Student: The target is cell division protein ZapA from a Clostridiales bacterium.

Target sequence: MSTTVTVQVAGKSYQLSGAEEAAYFQRLADIADRRIRETALQNPSLDQEACAVATALSLADELVKAQQLANKLRHELEGLKKDQLDEA

Starting minibinder: SSLLLRAAISFTLSIFADDDDDDDEEEPEIEIKPEDGDEAVAFVIAAVIATEGYLKNGNSGAFIKILANLLQ

Predicted complex (target, then binder):
């Protein structure tokens, strides 16, 4: 069942919908709002659009690094499995 | 719709939207509709969805779809 929730981020409304609980969507909105505010505090000369873009790029960077770490760990585990299979 | 925003979205898409598109087609789809909202903030929300979804189940396929819609 799809859930639709209206949330507030950076003082404006967004409609989020999907197969998740309303509380999850509210948590996503809270995270986004917090990250935008943190970027604005660290970079007070950015206007609102540049601040949001910087925030989104920082999150994308974190995702790339999480994916790279996961891939590295998976590769190391595959190597250990191969070593076990090669045992006599 | 500024040039900066579109460039940032396109750059992010190029990082994640390669030809390896064998994600779960039944994975829950999350949509963002900015009623009066800022497209740059919608981009942040999409990035949060992707990072939290990846941590939850290791899949970020919804991210690509959301970014593509924002470029439209």
């Amino acid at each position: 069942m799809s859930t639709t929730v209206t949330v507030q981020v950076a003082g404006k409304s967004y409609q989020l919908s999907g197969a998740e609980e309303a509380a999850y969507f509210q948590r996503l909105a809270d995270i986004a709002d917090r990250r935008i505010r943190e970027t604005a505090l660290q970079n007070p000369s950015l206007d609102q659009e540049a601040c949001a873009v910087a925030t989104a790029l920082s999150l994308a960077d974190e995702l790339v690094k999480a994916q790279q770490l996961a891939n590295k760990l998976r590769h190391e585990l595959e190597g250990l499995k191969k070593d076990q299979l090669d045992e006599a | 719709s500024s040039l900066l925003l579109r460039a940032a979205i396109s750059f992010t898409l190029s990082i994640f939207a390669d030809d390896d598109d064998d994600d779960d087609e039944e994975e829950p789809e999350i949509e963002i509709k900015p009623e009066d909202g800022d497209e740059a903030v919608a981009f942040v929300i999409a990035a949060v969805i992707a990072t939290e979804g990846y941590l939850k189940n290791g899949n970020s396929g919804a991210f690509i779809k959301i970014l593509a819609n924002l470029l439209q």

All structures and binding effects here are predictions, not measurements, and may be mistaken.

What does F43I do to the binder?

Tutor: It is predicted to diminish binding sharply. The binder's Phe43, in helix 2, rests against target Ala56, and with isoleucine there the complex cannot be modelled with confidence. A broad ring may cover the surface around that small alanine in a way a shorter, branched side chain cannot. The starting sequence remains the working design.

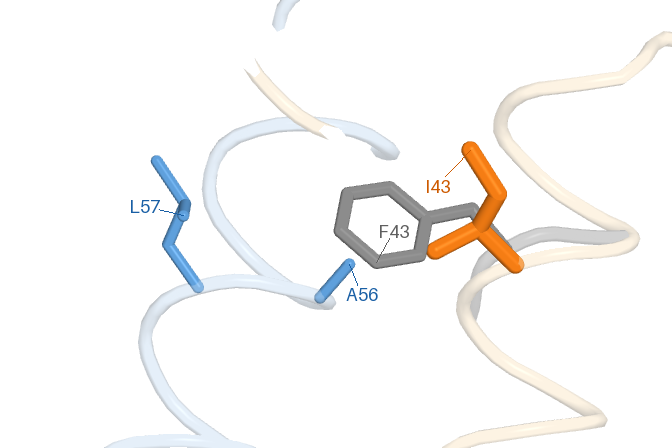
F43I beside target Ala56 and Leu57, with the old side chain gray, the new one orange and target residues blue. The close-ups each come from a single predicted structure, whose polar contacts are dashed; the text follows the consensus of the predictions, so the two can differ.

Student: What about F16L+D36H+A40S?

Tutor: Computed binding goes far down. In the working design, binder Phe16 lies against target Leu63 and Val64, binder Ala40 meets target Glu49, and the binder's loop residue Asp36 grazes target Lys12 and Ser13. The variant has no reliable placement, so the contacts cannot tell us which substitution is responsible.

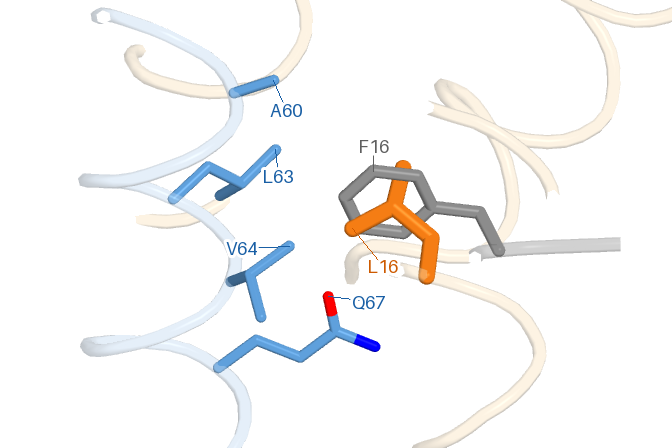
F16L with target Ala60, Leu63, Val64 and Gln67.

Student: How does A8S+D38I+I45K fare?

Tutor: It is predicted to be strongly deleterious, and no trustworthy bound structure emerges. Beforehand, binder Ala8 touches target Leu57, binder Asp38 makes a backbone hydrogen bond to target Tyr14, and binder Ile45 nestles among target Val9, Tyr14 and Leu16. Burying a charged lysine in that oily patch is a plausible cost, though it is not tested alone.

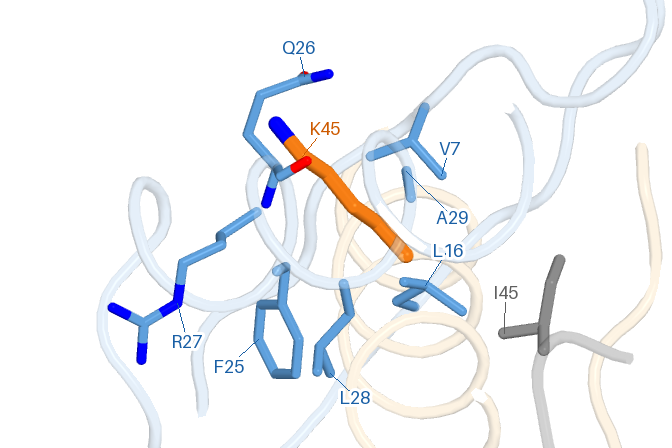
I45K, laid onto the working design's pose, near target Val7, Leu16, Phe25 and Leu28.

Student: And V44A?

Tutor: This substitution is predicted to boost binding. Val44, in binder helix 2, is surrounded by target Ala32, Ile36, Ala52, Thr55 and Ala56, of which alanine keeps only Ile36 and Ala56. Meanwhile binder Phe43 gains target Leu57, and binder Ile45 loses target Leu16. Valine may slightly overfill this space, with alanine letting the helix settle better. V44A enters the working design.

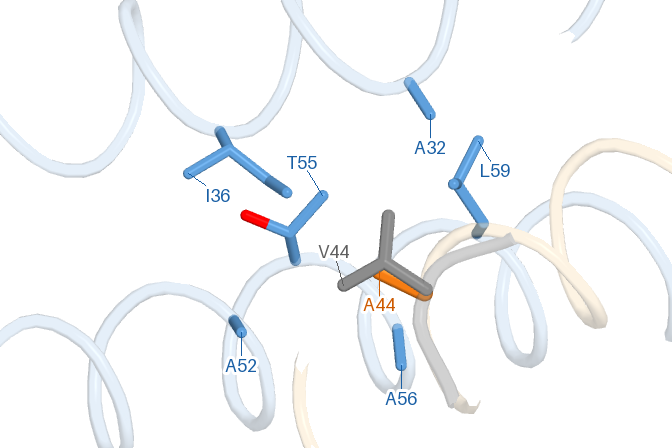
V44A among target Ala32, Ile36, Ala52, Thr55 and Ala56.

Student: What happens with E35V?

Tutor: Computed binding goes up, and Val35 is kept. This binder loop position gives up a hydrogen bond to target Gln15 but still lies along target Ser13, Tyr14 and Gln15, pairing backbones with Ser13. Binder Asp36 now pairs with that serine too. Valine favors an extended backbone, which may steady the loop against the target's strand.

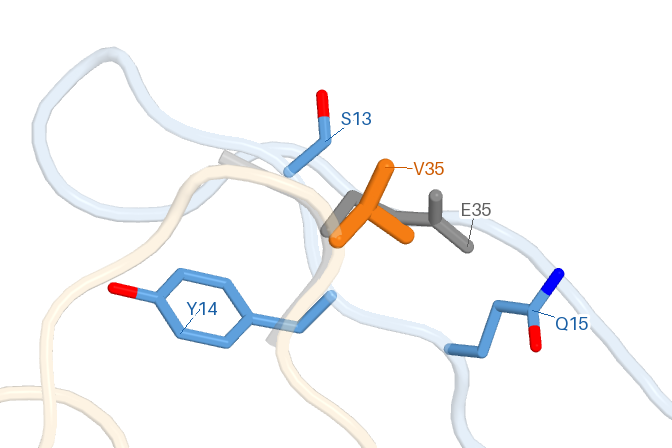
E35V alongside target Ser13, Tyr14 and Gln15.

Student: What comes of I32H+D36L+D38T?

Tutor: The variant is predicted to diminish binding greatly, and its position on the target becomes uncertain. It alters three binder residues along the target's strand: Ile32 touches target Leu16, Asp36 hydrogen-bonds to target Ser13, and Asp38 forms a salt bridge with target Lys12. Losing either the nonpolar contact or the acidic groups could matter.

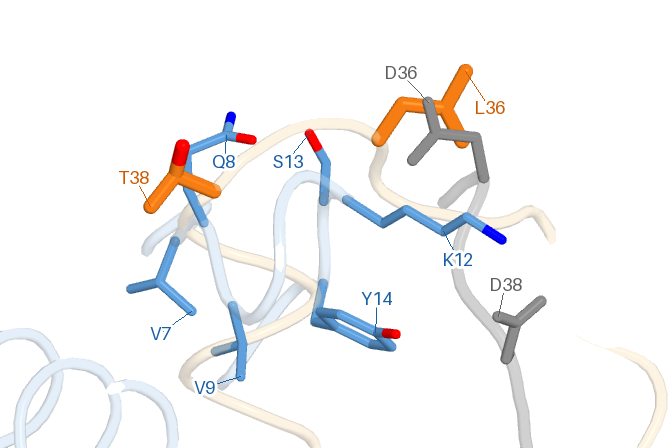
D36L+D38T, laid onto the working design's pose, near target Lys12, Ser13 and Tyr14.

Student: And L5Y+P34M+K56M?

Tutor: Computed binding goes down steeply. In binder helix 1, Tyr5 only brushes target Val53, where leucine sits snugly, and neighboring Leu4 loses target Ala50. Binder Met34 keeps proline's contact with target Tyr14. Binder Met56 loses both lysine's salt bridge to target Glu20 and its contact with target Tyr24. The cost may be spread over several sites.

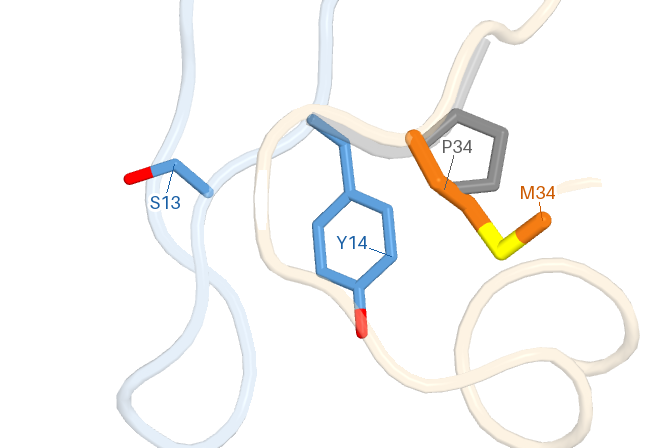
P34M next to target Ser13 and Tyr14.

Student: What does K33N+V35L+I45W give?

Tutor: It is predicted to be deleterious. Binder positions 33 and 35 hold their strand contacts. Binder Trp45 keeps target Tyr14 and trades target Val9 for Val7, Leu16, Phe25, Leu28 and Ala29. Other contacts appear nearby, but binder Glu52 loses target Ile31 and binder Lys56 loses target Tyr24. The bulky ring may shift helix 2, so touching more residues need not mean fitting better. The working design is unchanged.

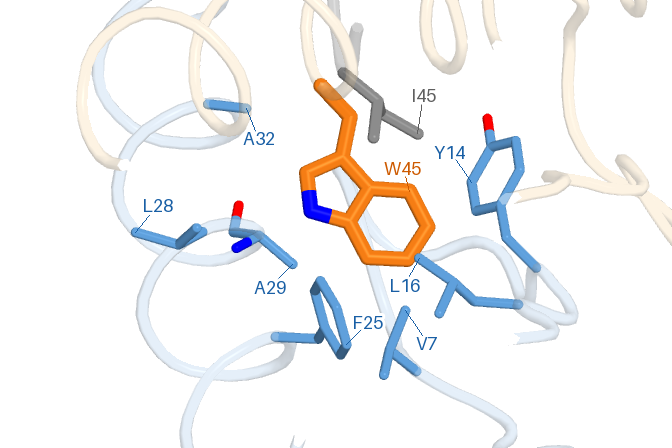
I45W among target Val7, Tyr14, Leu16, Phe25, Leu28 and Ala29.

Student: How about K33R+A47S+T51V?

Tutor: Together they are predicted to be beneficial, and all three carry forward. Binder Arg33 keeps the backbone pairing with target Gln15 and also leans against it. In binder helix 2, Ser47 retains alanine's contacts with target Ala56 and Leu59 while adding a hydrogen bond to the Ala56 backbone. Binder Val51 sits against target Leu59, which threonine only skims, matching one nonpolar side chain with another. Any of these could contribute.

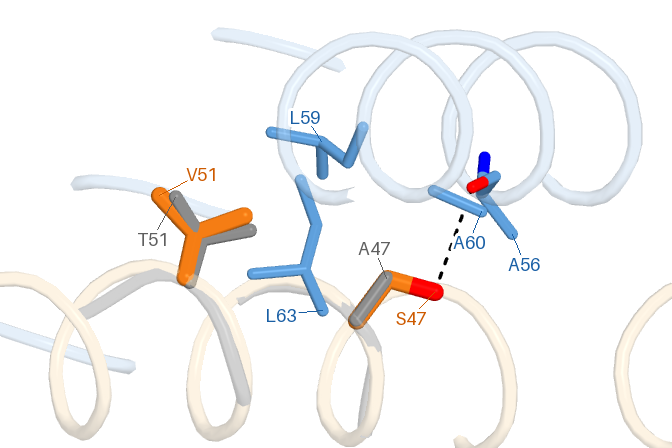
A47S+T51V facing target Ala56, Leu59, Ala60 and Leu63.

Student: What is the effect of F11L+D36S+S47N?

Tutor: Computed binding goes down by a wide margin. Binder position 11 loses its faint touch on target Leu57, and binder Ser36 keeps its bonds to target Ser13 but leaves target Lys12. Binder Asn47 makes the same contacts as serine, and there are even gains elsewhere. These modest changes do not explain so large a drop.

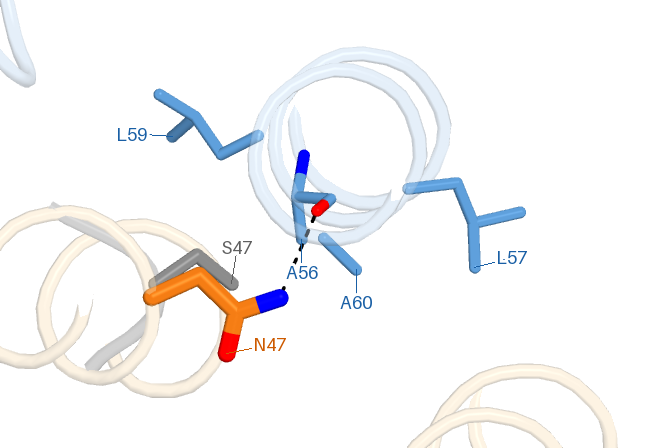
S47N with target Ala56, Leu57, Leu59 and Ala60.

Student: And F16M+D36E+Y54F?

Tutor: This variant is predicted to diminish binding. Binder Phe16 spans target Ala60, Leu63 and Val64, whereas methionine reaches only Leu63. Binder Glu36 loses aspartate's hydrogen bonds to target Ser13. Binder Phe54 preserves tyrosine's contacts with target Leu63, Ala66 and Gln67, so suspicion falls on the first two substitutions.

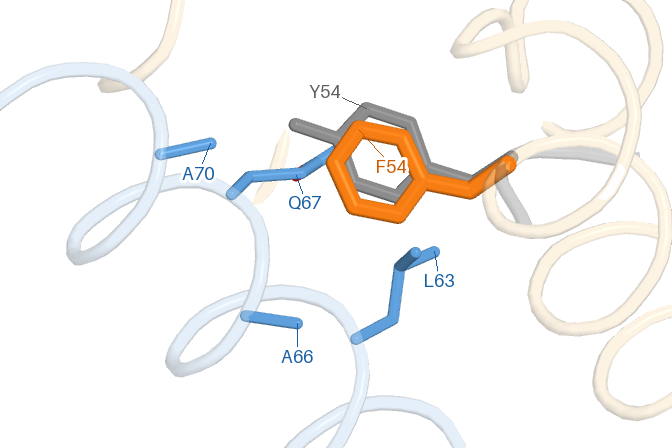
Y54F near target Leu63, Ala66, Gln67 and Ala70.

Student: Where does F16H+R33K+V41S lead?

Tutor: It is predicted to be highly deleterious. Binder Val41 fits among target Val9, Tyr14 and Ile36, while serine touches only the tyrosine. Binder His16 loses target Ala60, and binder Lys33 keeps just the backbone bond to target Gln15. Putting polar groups into two hydrophobic sites is a likely cost, although the effects cannot be separated.

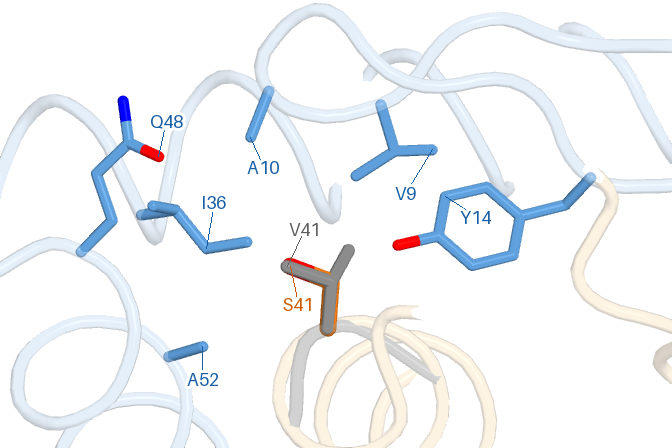
V41S with target Val9, Tyr14 and Ile36.

Student: What about I15R+D19L+F63Y?

Tutor: Computed binding goes up, and this becomes the working design. In binder helix 1, Ile15 hardly reaches target Val64, but arginine lies against it and forms a salt bridge with target Asp61. Binder Leu19 meets target Gln67 and Gln68, where aspartate has no lasting partner. In binder helix 3, Tyr63 adds target Ala60 to the existing contact with target Leu63. Wider coverage of this target helix may outweigh two losses, binder Leu5 from target Val53 and binder Phe16 from target Ala60. The credit belongs to the set.

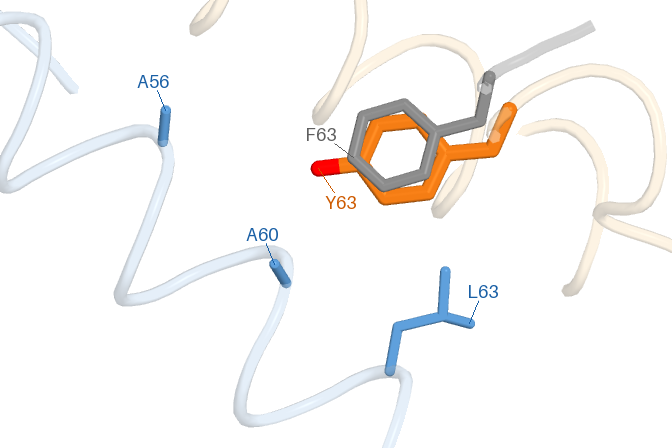
F63Y beside target Ala56, Ala60 and Leu63.

Student: What does K56R do?

Tutor: It is predicted to be neutral, so the binder keeps Lys56. Arginine makes the same salt bridge with target Glu20 and the same contact with target Tyr24, suggesting that either long, positive side chain serves.

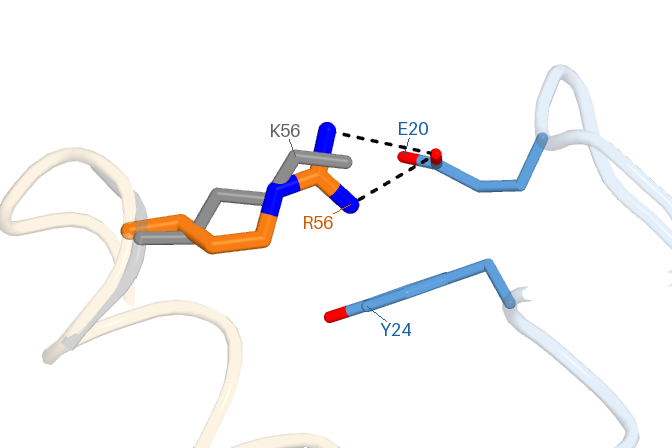
K56R with target Glu20 and Tyr24.

Student: And Y54F by itself?

Tutor: Computed binding stays about level, and the binder retains Tyr54. Either ring lies against target Leu63 and Gln67, with phenylalanine also touching target Ala66. The hydroxyl appears dispensable.

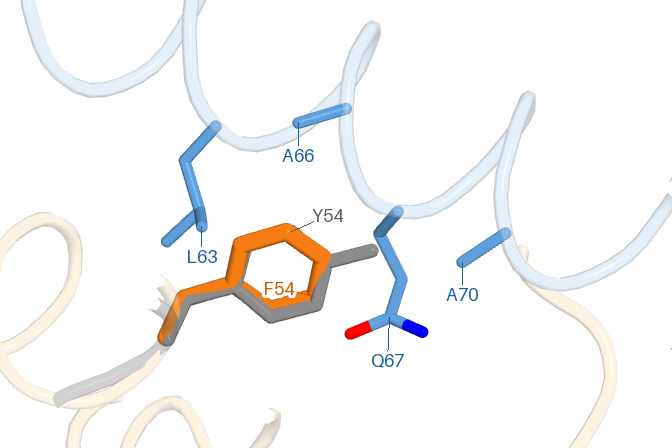
Y54F facing target Leu63, Ala66, Gln67 and Ala70.

Student: How does L4F compare?

Tutor: It is predicted to leave binding essentially unchanged and is not adopted. Leu4, early in binder helix 1, touches target Ala50 and Val53, while phenylalanine touches only the valine. This end of the helix seems to accept either hydrophobic shape.

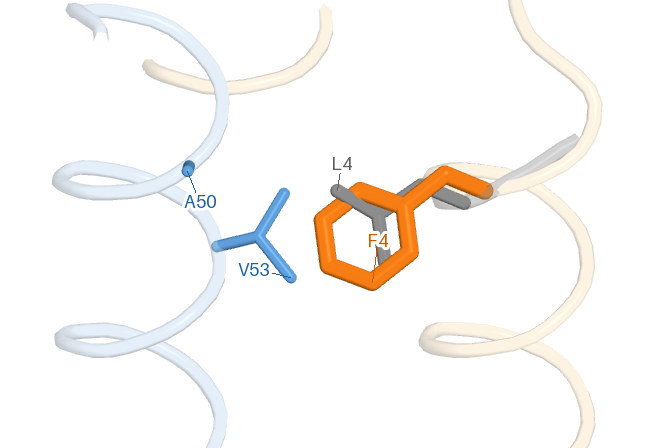
L4F next to target Ala50 and Val53.

Student: What happens with D36E+V41T+Y54F?

Tutor: The combination is predicted to be neutral, so the working design stands. Binder Glu36 leaves target Lys12 but here keeps backbone pairing with target Ser13, joined by binder Gly37. Binder Thr41 holds target Val9 and Tyr14 but loses Ile36, and binder Phe54 extends to target Ala66 and Ala70. Threonine shares valine's branched shape, which may make it acceptable. Since D36E and Y54F are tolerated here, F16M becomes the likelier cause of the drop with F16M+D36E+Y54F, although the surrounding sequence differs.

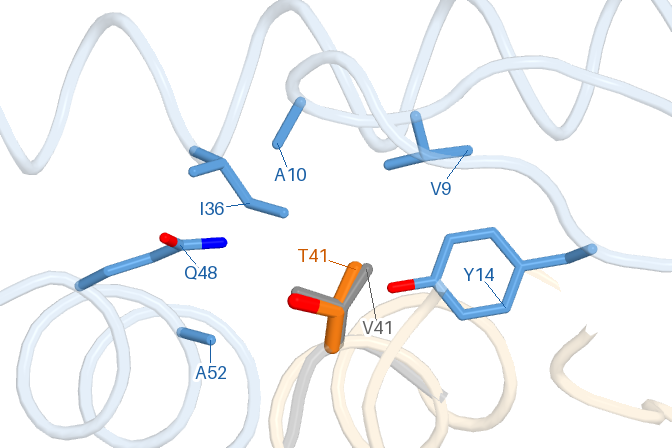
V41T among target Val9, Tyr14 and Ile36.

Student: Which design is best overall?

Tutor: The working design carrying I15R+D19L+K33R+E35V+V44A+A47S+T51V+F63Y. Its predicted binding is far better than the starting design's, and its interface is modelled with confidence.

Final sequence: SSLLLRAAISFTLSRFADLDDDDDEEEPEIEIRPVDGDEAVAFAIASVIAVEGYLKNGNSGAYIKILANLLQ

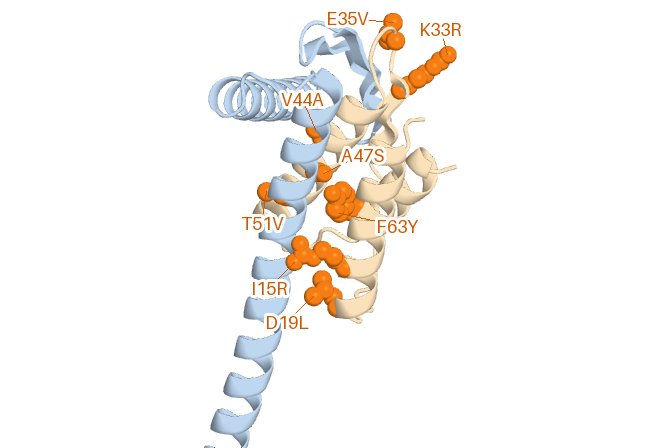
The whole final complex, with the target pale blue, the binder pale orange and side chains that differ from the start as orange spheres.

Student: What does this target want from a binder?

Tutor: The predictions favor a closely fitted, mostly nonpolar binder helix 2. That means aromatic Phe43 against target Ala56 and Leu57, small Ala44 against target Ile36 and Ala56, and branched Val41 and Ile45 against target Val9 and Tyr14. Compact binder Ser47 and Val51 sit by target Leu59, and a positive side chain at binder position 56 pairs with target Glu20.

They also favor backbone pairing between binder positions 31 to 36 and the target strand from Ser13 to Ser17, with valine at binder position 35 and acidic binder Asp38 near target Lys12. Around target Leu63, they favor aromatic rings at binder positions 16, 54 and 63, with binder Arg15 reaching target Asp61 and binder Leu19 reaching target Gln67 and Gln68.

The predictions disfavor isoleucine at binder position 43, along with variants that put charge or great bulk at 45, put serine at 41, replace Phe16, or strip the charge from 38 or 56. The preferences at binder positions 35, 43 and 44 are the clearest, because single substitutions isolate them, while most of the others are inferred from combinations.